Side-chain replacements in a minibinder against a Spo0A homolog

The target is the stage 0 sporulation protein A homolog from the Terrabacteria group, possibly a single domain of it.

Target sequence: MSCIKVLIVDDVTETRANLKRLLQLEPDIKVIGEAANGEEAIRQAEDLRPDVVLMDINMPVMNGLRASEAITLAYPAISIIILSVQGEPEYLERARLAGARDFLTKPFTIDELVKAIRQAYNPEKKHEKSWTAASDYGFA

Starting binder sequence: SDEEEDNVVIDAILEAATKVMNNPGSSPPEYAAVLLAIKAKIKVLKKRGLKTEKQRSNRGLKLQMLSRVFSRLKEKVKEQPGFAYLIDIVDNA

Folding the sequences together gives this model.
């Protein structure tokens, strides 16, 4: 079965383990790698070529955003979803400029996360307006 | 630690749930054992005194995962003729 290949980036080991367990409940999603910081995320994205990166930016926000920018520039086929407790417009705009496809505000449900992953992967549903900046699209 | 214990128990539950759901010959007691183990773990997680937002967030992820596995197992039970009585037993335990 062809699966959506996901890289999880989060500085907390327990969070990565729990996200992996949640995502592996879906038959069309496979977590193929993990990273604890932005530098590891760049290396893992290069080595593993995931379809989707879940980039948690609750550590130094700029570390995750800079990694997102680097990955997007080097590997534009990789879709980045940013996960954040911060929903402020400034961070949303910086995420967009860093090349992220979507932005999810914590707390989110597994259904919201899985929907975002599938939308970021599906080429027929990729559109220039995948962002929540247009109020009701991409929700958070 | 609680995190280490959670990892061991949750991984065992996930392994058992996968085996039971993928085996067409799985018996009602095999389903019940996994369903009751999930229910017990959810009770443990809900009673735990947590002080930080990170701890509460991680508990939330564990609860969502366990709840989803619980629901899928119940759906699988309902698909099988004669297994529906398990739902009442597990719900009342």
């Amino acid at each position: 079965m062809s699966c959506i290949k996901v890289l999880i980036v989060d500085d907390v080991t327990e969070t990565r383990a729990n996200l992996k367990r949640l995502l592996q409940l879906e038959p069309d999603i496979k977590v193929i790698g993990e990273a604890a910081n932005g530098e590891e995320a760049i290396r893992q994205a290069e080595d593993l070529r995931p379809d989707v990166v879940l980039m948690d930016i609750n550590m130094p926000v700029m570390n995750g955003l800079r990694a997102s920018e680097a990955i997007t520039l080097a590997y534009p086929a990789i879709s980045i979803i940013i996960l954040s407790v911060q929903g402020e417009p400034e961070y949303l705009e910086r995420a967009r400029l860093a090349g992220a496809r979507d932005f999810l505000t914590k707390p989110f449900t597994i259904d919201e996360l899985v929907k975002a992953i599938r939308q970021a992967y599906n080429p027929e549903k990729k559109h220039e307006k995948s962002w929540t900046a247009a109020s009701d699209y991409g929700f958070a | 630690s609680d995190e280490e214990e959670d990892n061991v128990v949750i991984d065992a539950i996930l392994e058992a749930a996968t085996k039971v759901m993928n085996n067409p010959g799985s018996s009602p007691p095999e389903y019940a054992a996994v369903l009751l183990a999930i229910k017990a773990k959810i009770k443990v997680l809900k009673k735990r005194g947590l002080k930080t937002e990170k701890q509460r967030s991680n508990r939330g992820l564990k609860l969502q995962m366990l709840s989803r596995v619980f629901s899928r197992l119940k759906e699988k039970v309902k698909e099988q003729p004669g297994f529906a009585y398990l739902i009442d037993i597990v719900d009342n335990a």

Every structure described here, and every gain, loss or lack of change, is a computational estimate rather than a measurement.

The first variant carries Q64→M, in the binder's third helix. The glutamine hydrogen-bonds to the target backbone at F108 and I110 and rests against T109. Predicted affinity decreases relative to the starting design. Methionine touches target L22, F108 and T109 but cannot make the backbone bonds. Elsewhere, binder N58 loses its hydrogen bond to target T15, while binder L61 reaches T15 and binder K54 pairs with target D11. The new contacts apparently do not repay the lost hydrogen bonds.

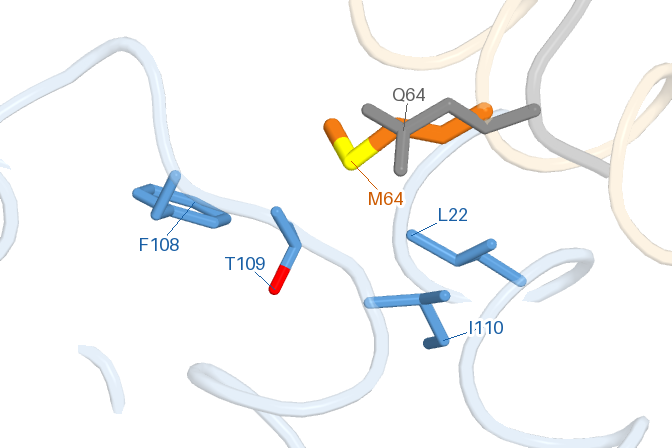
Q64→M beside target L22, F108, T109 and I110, with the old side chain in gray, the new one in orange and target residues in blue. In every panel, a dashed line is a polar contact in that particular model; the description keeps to bonds found in a majority of the models.

D11→G, in the binder's first helix, replaces an aspartate that forms a salt bridge with target R21. This variant scores below the starting design, which remains the running best. Glycine hardly reaches R21, and binder L14 also loses touch with it, although binder N7 gains a backbone hydrogen bond with that arginine. The missing charge pair is a likely cause, and glycine may also loosen the helix.

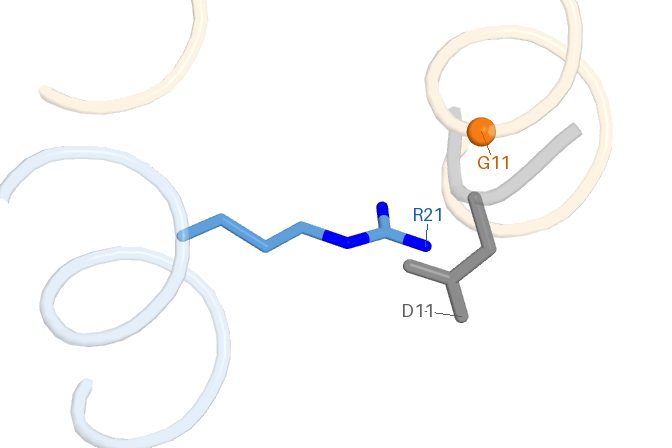
D11→G and target R21.

L61→A shortens a third-helix side chain that lies against target N18 and L19. The replacement is predicted to be very harmful, and the binder can no longer be placed on the target with confidence. There are thus no new contacts to read, but a methyl group would probably leave a gap where leucine supplies nonpolar packing.

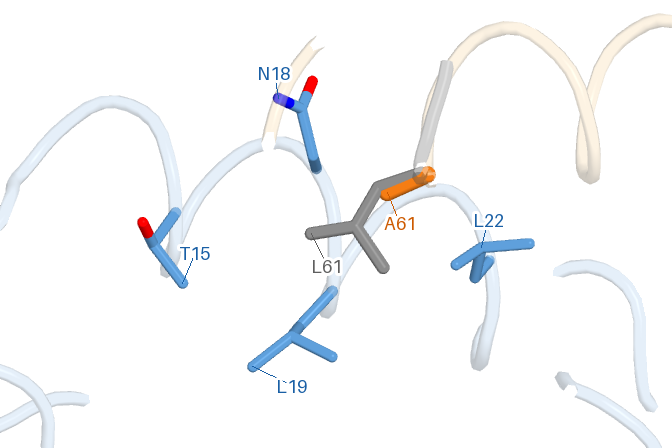
L61→A, laid onto the earlier design's pose, with target T15, N18, L19 and L22.

Q64→Y puts an aromatic ring in place of the glutamine that bonds to the target backbone at F108 and I110. The variant is expected to be a much weaker binder, and no reliable model of the complex emerges. Like methionine, tyrosine lacks the amide that suits these backbone groups, and its rigid bulk may be harder still to accommodate.

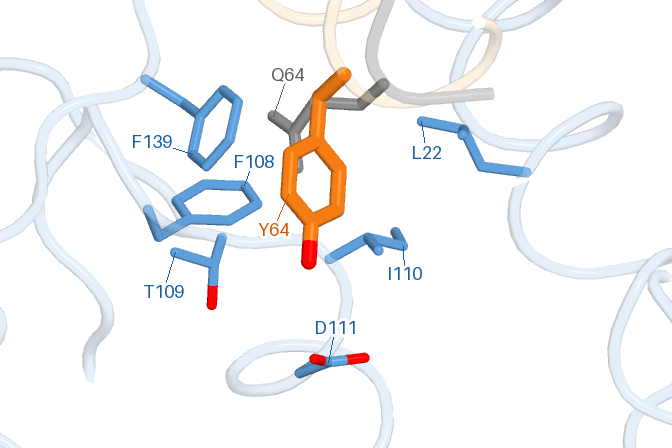
Q64→Y among target L22, F108, T109, I110 and D111.

Farther along the third helix, R72→F replaces an arginine that lies against target L25, hydrogen-bonds to its backbone and forms a salt bridge with E26. The change is predicted to be harmless, though it brings no gain and is not kept. Phenylalanine only grazes L25 and makes neither polar interaction. These bonds may be worth little at the edge of the interface, where water competes for them and where binder R68 also pairs with E26.

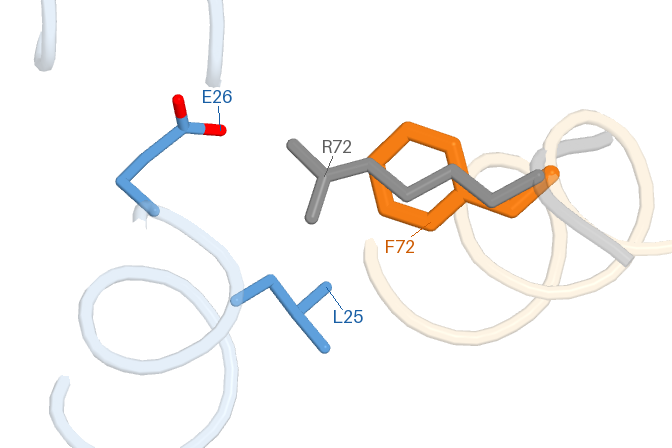
R72→F with target L25 and E26.

K62→D reverses the charge of a third-helix lysine that rests on target N18. Predicted affinity decreases sharply, and the binder's position becomes uncertain. Aspartate is too short to offer the same run of methylene groups, and its negative charge might be repelled by target E14, one helical turn from N18. Neither explanation can be checked without a dependable structure.

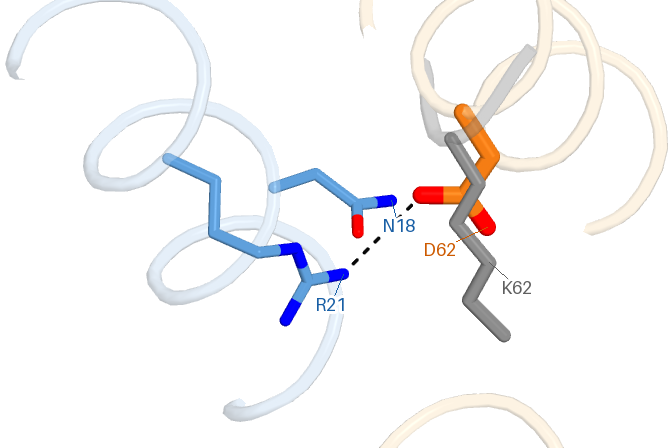
K62→D near target N18 and R21.

In the first helix, I10→T alters an isoleucine that only brushes target R21. The variant scores far below the running best and yields no trustworthy binding arrangement. So faint a contact does not explain so large a loss. One possibility is that a nonpolar side chain here supports the packing of the binder's own helices, which threonine's hydroxyl would disturb.

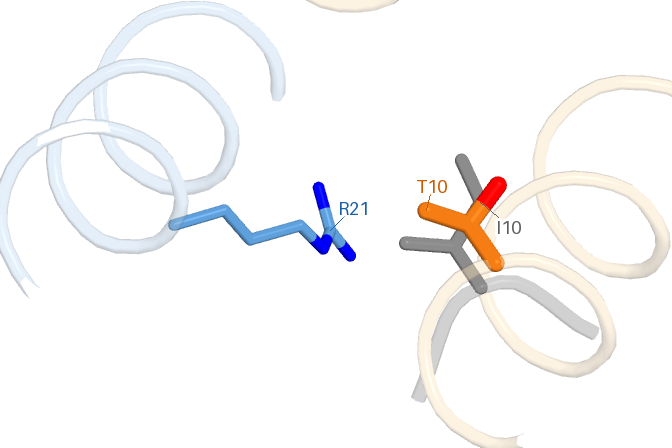
I10→T and target R21.

V69→L lengthens a third-helix residue that sits against target L25. The replacement is predicted to be helpful, and this variant becomes the running best. The contacts do not account for the gain, since leucine makes only marginal contact with L25. Leucine generally suits a helix better than the β-branched valine, so the benefit may lie within the binder.

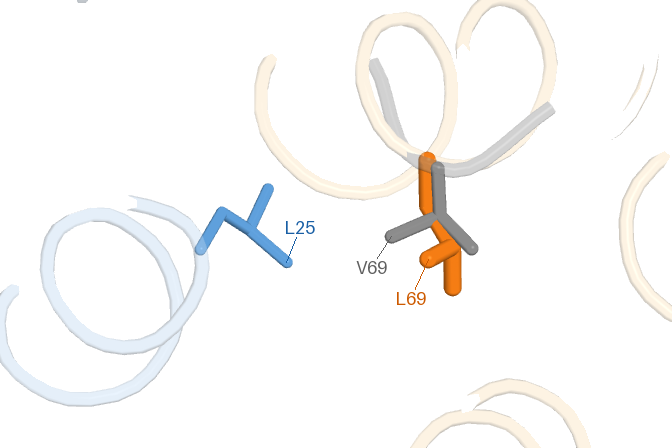
V69→L beside target L25.

S57→Y, made with L69 in place, changes a third-helix serine that has no lasting contact with the target. Predicted affinity increases greatly, and the new running best carries both Y57 and L69. The tyrosine lies against target T15, K106 and F108, and the neighboring binder N58 now packs against T15 as well. The ring probably covers surface that serine cannot reach, with both the aromatic F108 and the aliphatic stem of K106 offering suitable partners.

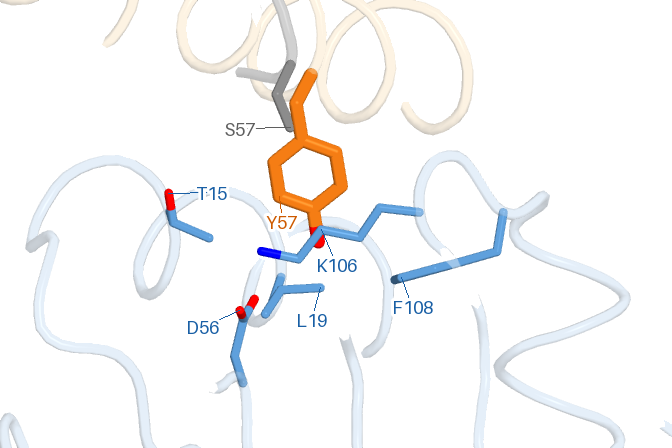
S57→Y with target T15, L19, D56, K106 and F108.

L61→Y enlarges the leucine that, in the running best, contacts target N18, L19 and L22. This variant is expected to be a far weaker binder. The new tyrosine touches N18, L22 and F108 but not L19, and binder Y57 loses its contact with F108. The two rings seem to compete for the same patch. Together with the alanine result, this suggests a site with narrow limits on size.

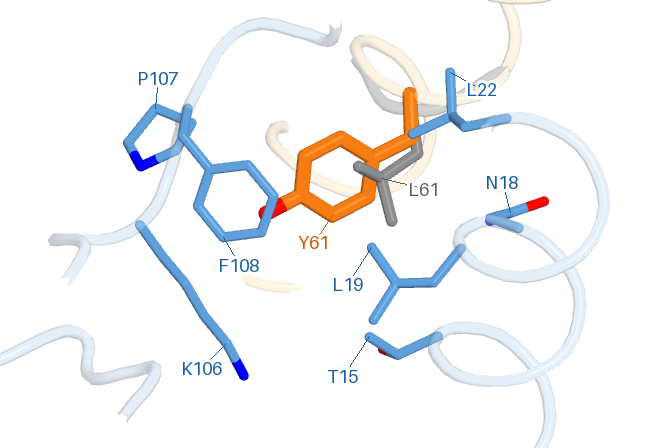
L61→Y among target T15, N18, L19, L22 and F108.

G60→Y adds a ring at a third-helix position with no consistent target contact. The variant scores about level with the running best and is not carried forward. The tyrosine does reach target P107 and F108, so additional contact alone is evidently not enough. It may lie too loosely on this loop to bury much useful surface.

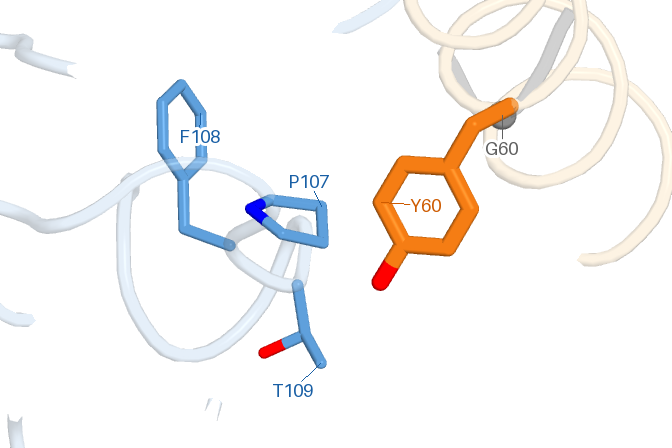
G60→Y beside target P107, F108 and T109.

M65→V shortens a third-helix methionine that spans target R21, L22 and L25. Predicted affinity is essentially unchanged, and the running best keeps methionine. Valine holds on to R21 and L22 but not L25. Binder I10 also slips away from R21, and binder D6 comes near the like-charged target E14. The retained nonpolar contact appears to be sufficient.

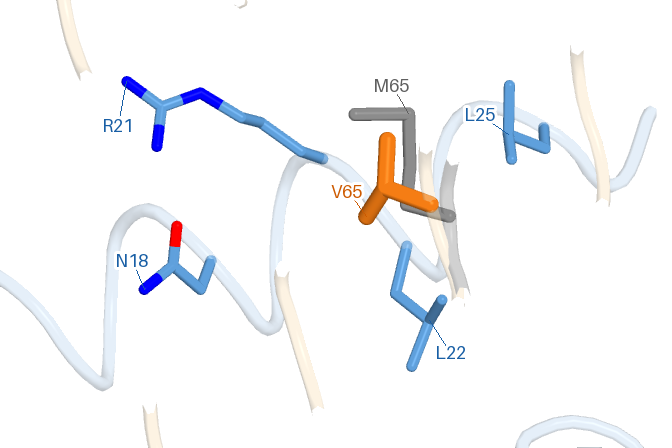
M65→V with target N18, R21, L22 and L25.

L14→M exchanges a first-helix leucine that leans on target R21. The replacement is predicted to be harmless but no improvement, so leucine stays. Methionine makes the same contact, and either side chain can presumably cover the aliphatic part of the arginine.

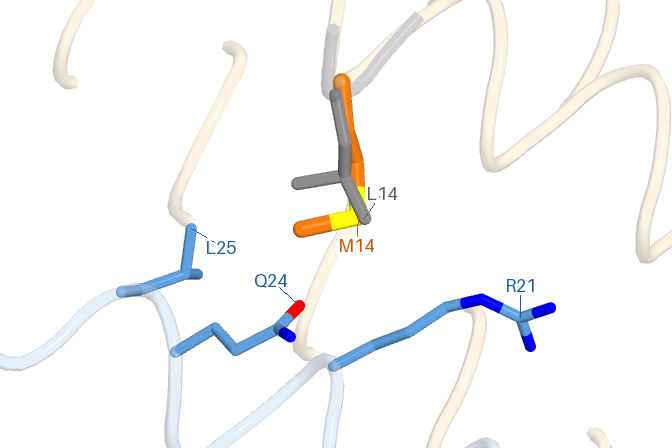
L14→M near target R21, Q24 and L25.

I10→V trims the isoleucine that, in the running best, rests against target R21. The variant is expected to bind about as well and is not adopted. Valine keeps the contact, while binder N7 gains a hydrogen bond to target E14 and binder K62 approaches the like-charged R21. Valine and threonine are nearly the same shape, so polarity is the likelier cause of the earlier loss with threonine, although that replacement was made before L69 and Y57 were present.

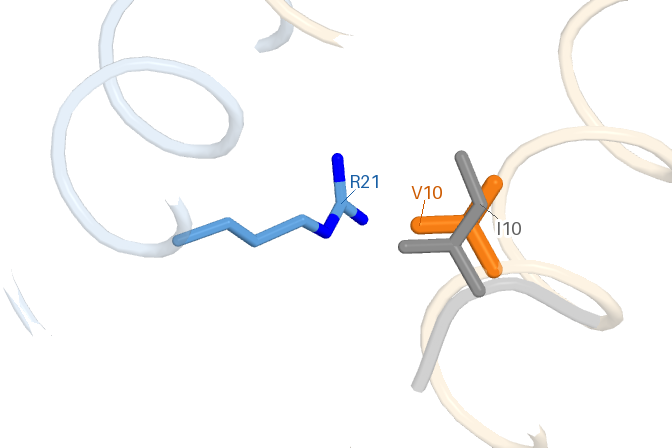
I10→V and target R21.

Y57→M substitutes a flexible chain for the ring that meets target T15, K106 and F108. This variant scores below the running best, and tyrosine stays. Methionine still touches T15 and K106 but no longer F108. With serine, methionine and tyrosine all compared at this position, reaching F108 with a broad, flat side chain appears to be part of tyrosine's advantage.

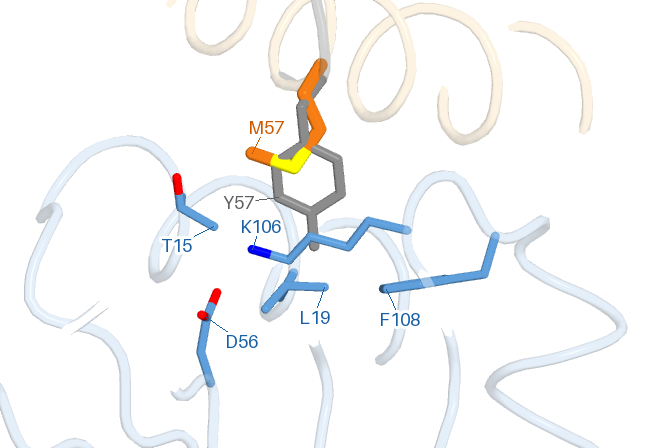
Y57→M with target T15, L19, D56, K106 and F108.

L61→F places a ring without a hydroxyl where leucine contacts target N18, L19 and L22. Predicted affinity decreases steeply. Phenylalanine keeps these partners and adds F108, but binder Y57 again loses its own contact with F108. The hydroxyl is therefore unlikely to be the main problem with tyrosine at 61. Both rings probably crowd a space that leucine fits and alanine underfills.

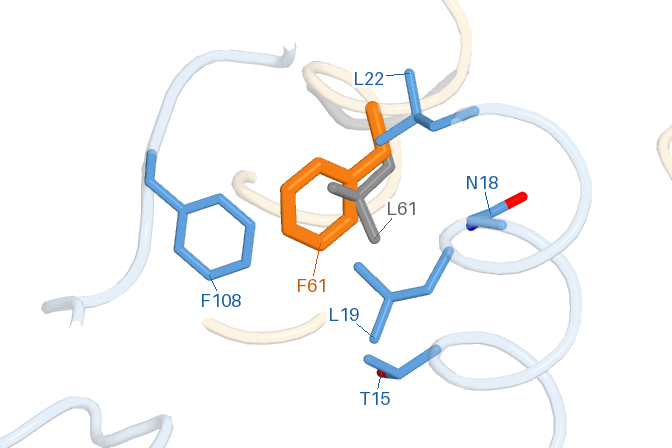
L61→F among target T15, N18, L19, L22 and F108.

E3→R reverses a charge near the start of the first helix, where the glutamate touches the similarly negative target E14. The effect is predicted to be neutral, and the running best is unchanged. Arginine touches E14 without forming a salt bridge, and binder D6 now lies close to that glutamate. One repulsion may simply have replaced another, or charge may matter little at this end of the helix.

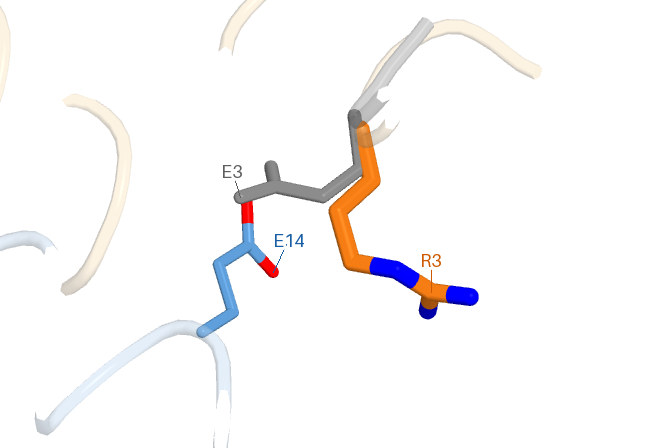
E3→R beside target E14.

K54→E reverses the charge of a third-helix lysine that lies against target V12. The variant scores much the same as the running best and is not kept. Glutamate retains the V12 contact, which probably depends on the methylene groups that both side chains offer more than on the charged tip.

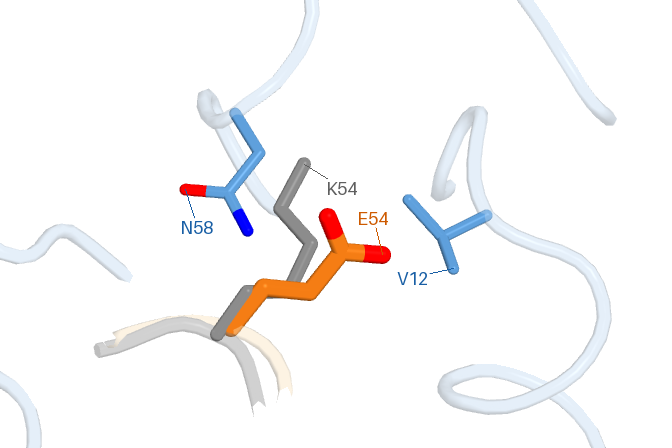
K54→E near target V12 and N58.

The best design overall carries V69→L and S57→Y. It is expected to be a much stronger binder than the starting design, and its interface is modelled with confidence.

Final binder sequence: SDEEEDNVVIDAILEAATKVMNNPGSSPPEYAAVLLAIKAKIKVLKKRGLKTEKQRYNRGLKLQMLSRLFSRLKEKVKEQPGFAYLIDIVDNA

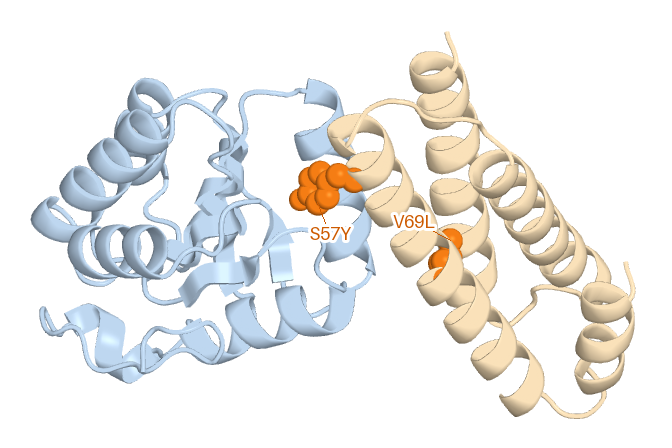
The final complex, with the target in pale blue, the binder in pale orange and the side chains that differ from the start as orange spheres.

For this target, the predictions favor a binder helix laid between the target helix running through E14 to L25 and the loop around K106 to T109. Binder positions 57, 61, 62 and 64 are the most sensitive along it. Position 57 does best with tyrosine, reaching target T15, K106 and F108. Position 61 calls for leucine against target N18, L19 and L22, with neither a much smaller side chain nor a ring. Position 64 favors glutamine, whose amide bonds to the target backbone, over methionine or tyrosine. Position 62 favors lysine over aspartate, and in the final model it touches target N18 and forms a salt bridge with E14. Leucine is preferred to valine at 69, for reasons the contacts do not show.

On the binder's first helix, the predictions favor aspartate over glycine at 11, opposite target R21, and a nonpolar residue at 10, where threonine is best avoided. Binder positions 3, 14, 54, 60, 65 and 72 tolerate the replacements tried without benefiting from them. Binder N58, which hydrogen-bonds to target T15 and N18, and binder R68, which pairs with target E26 and D111, look important in the model but are untested, as is binder N7. Added bulk is favored where it covers unused target surface, as at 57, though not everywhere that it can touch, and it is disfavored where it displaces a neighbor or removes backbone hydrogen bonds.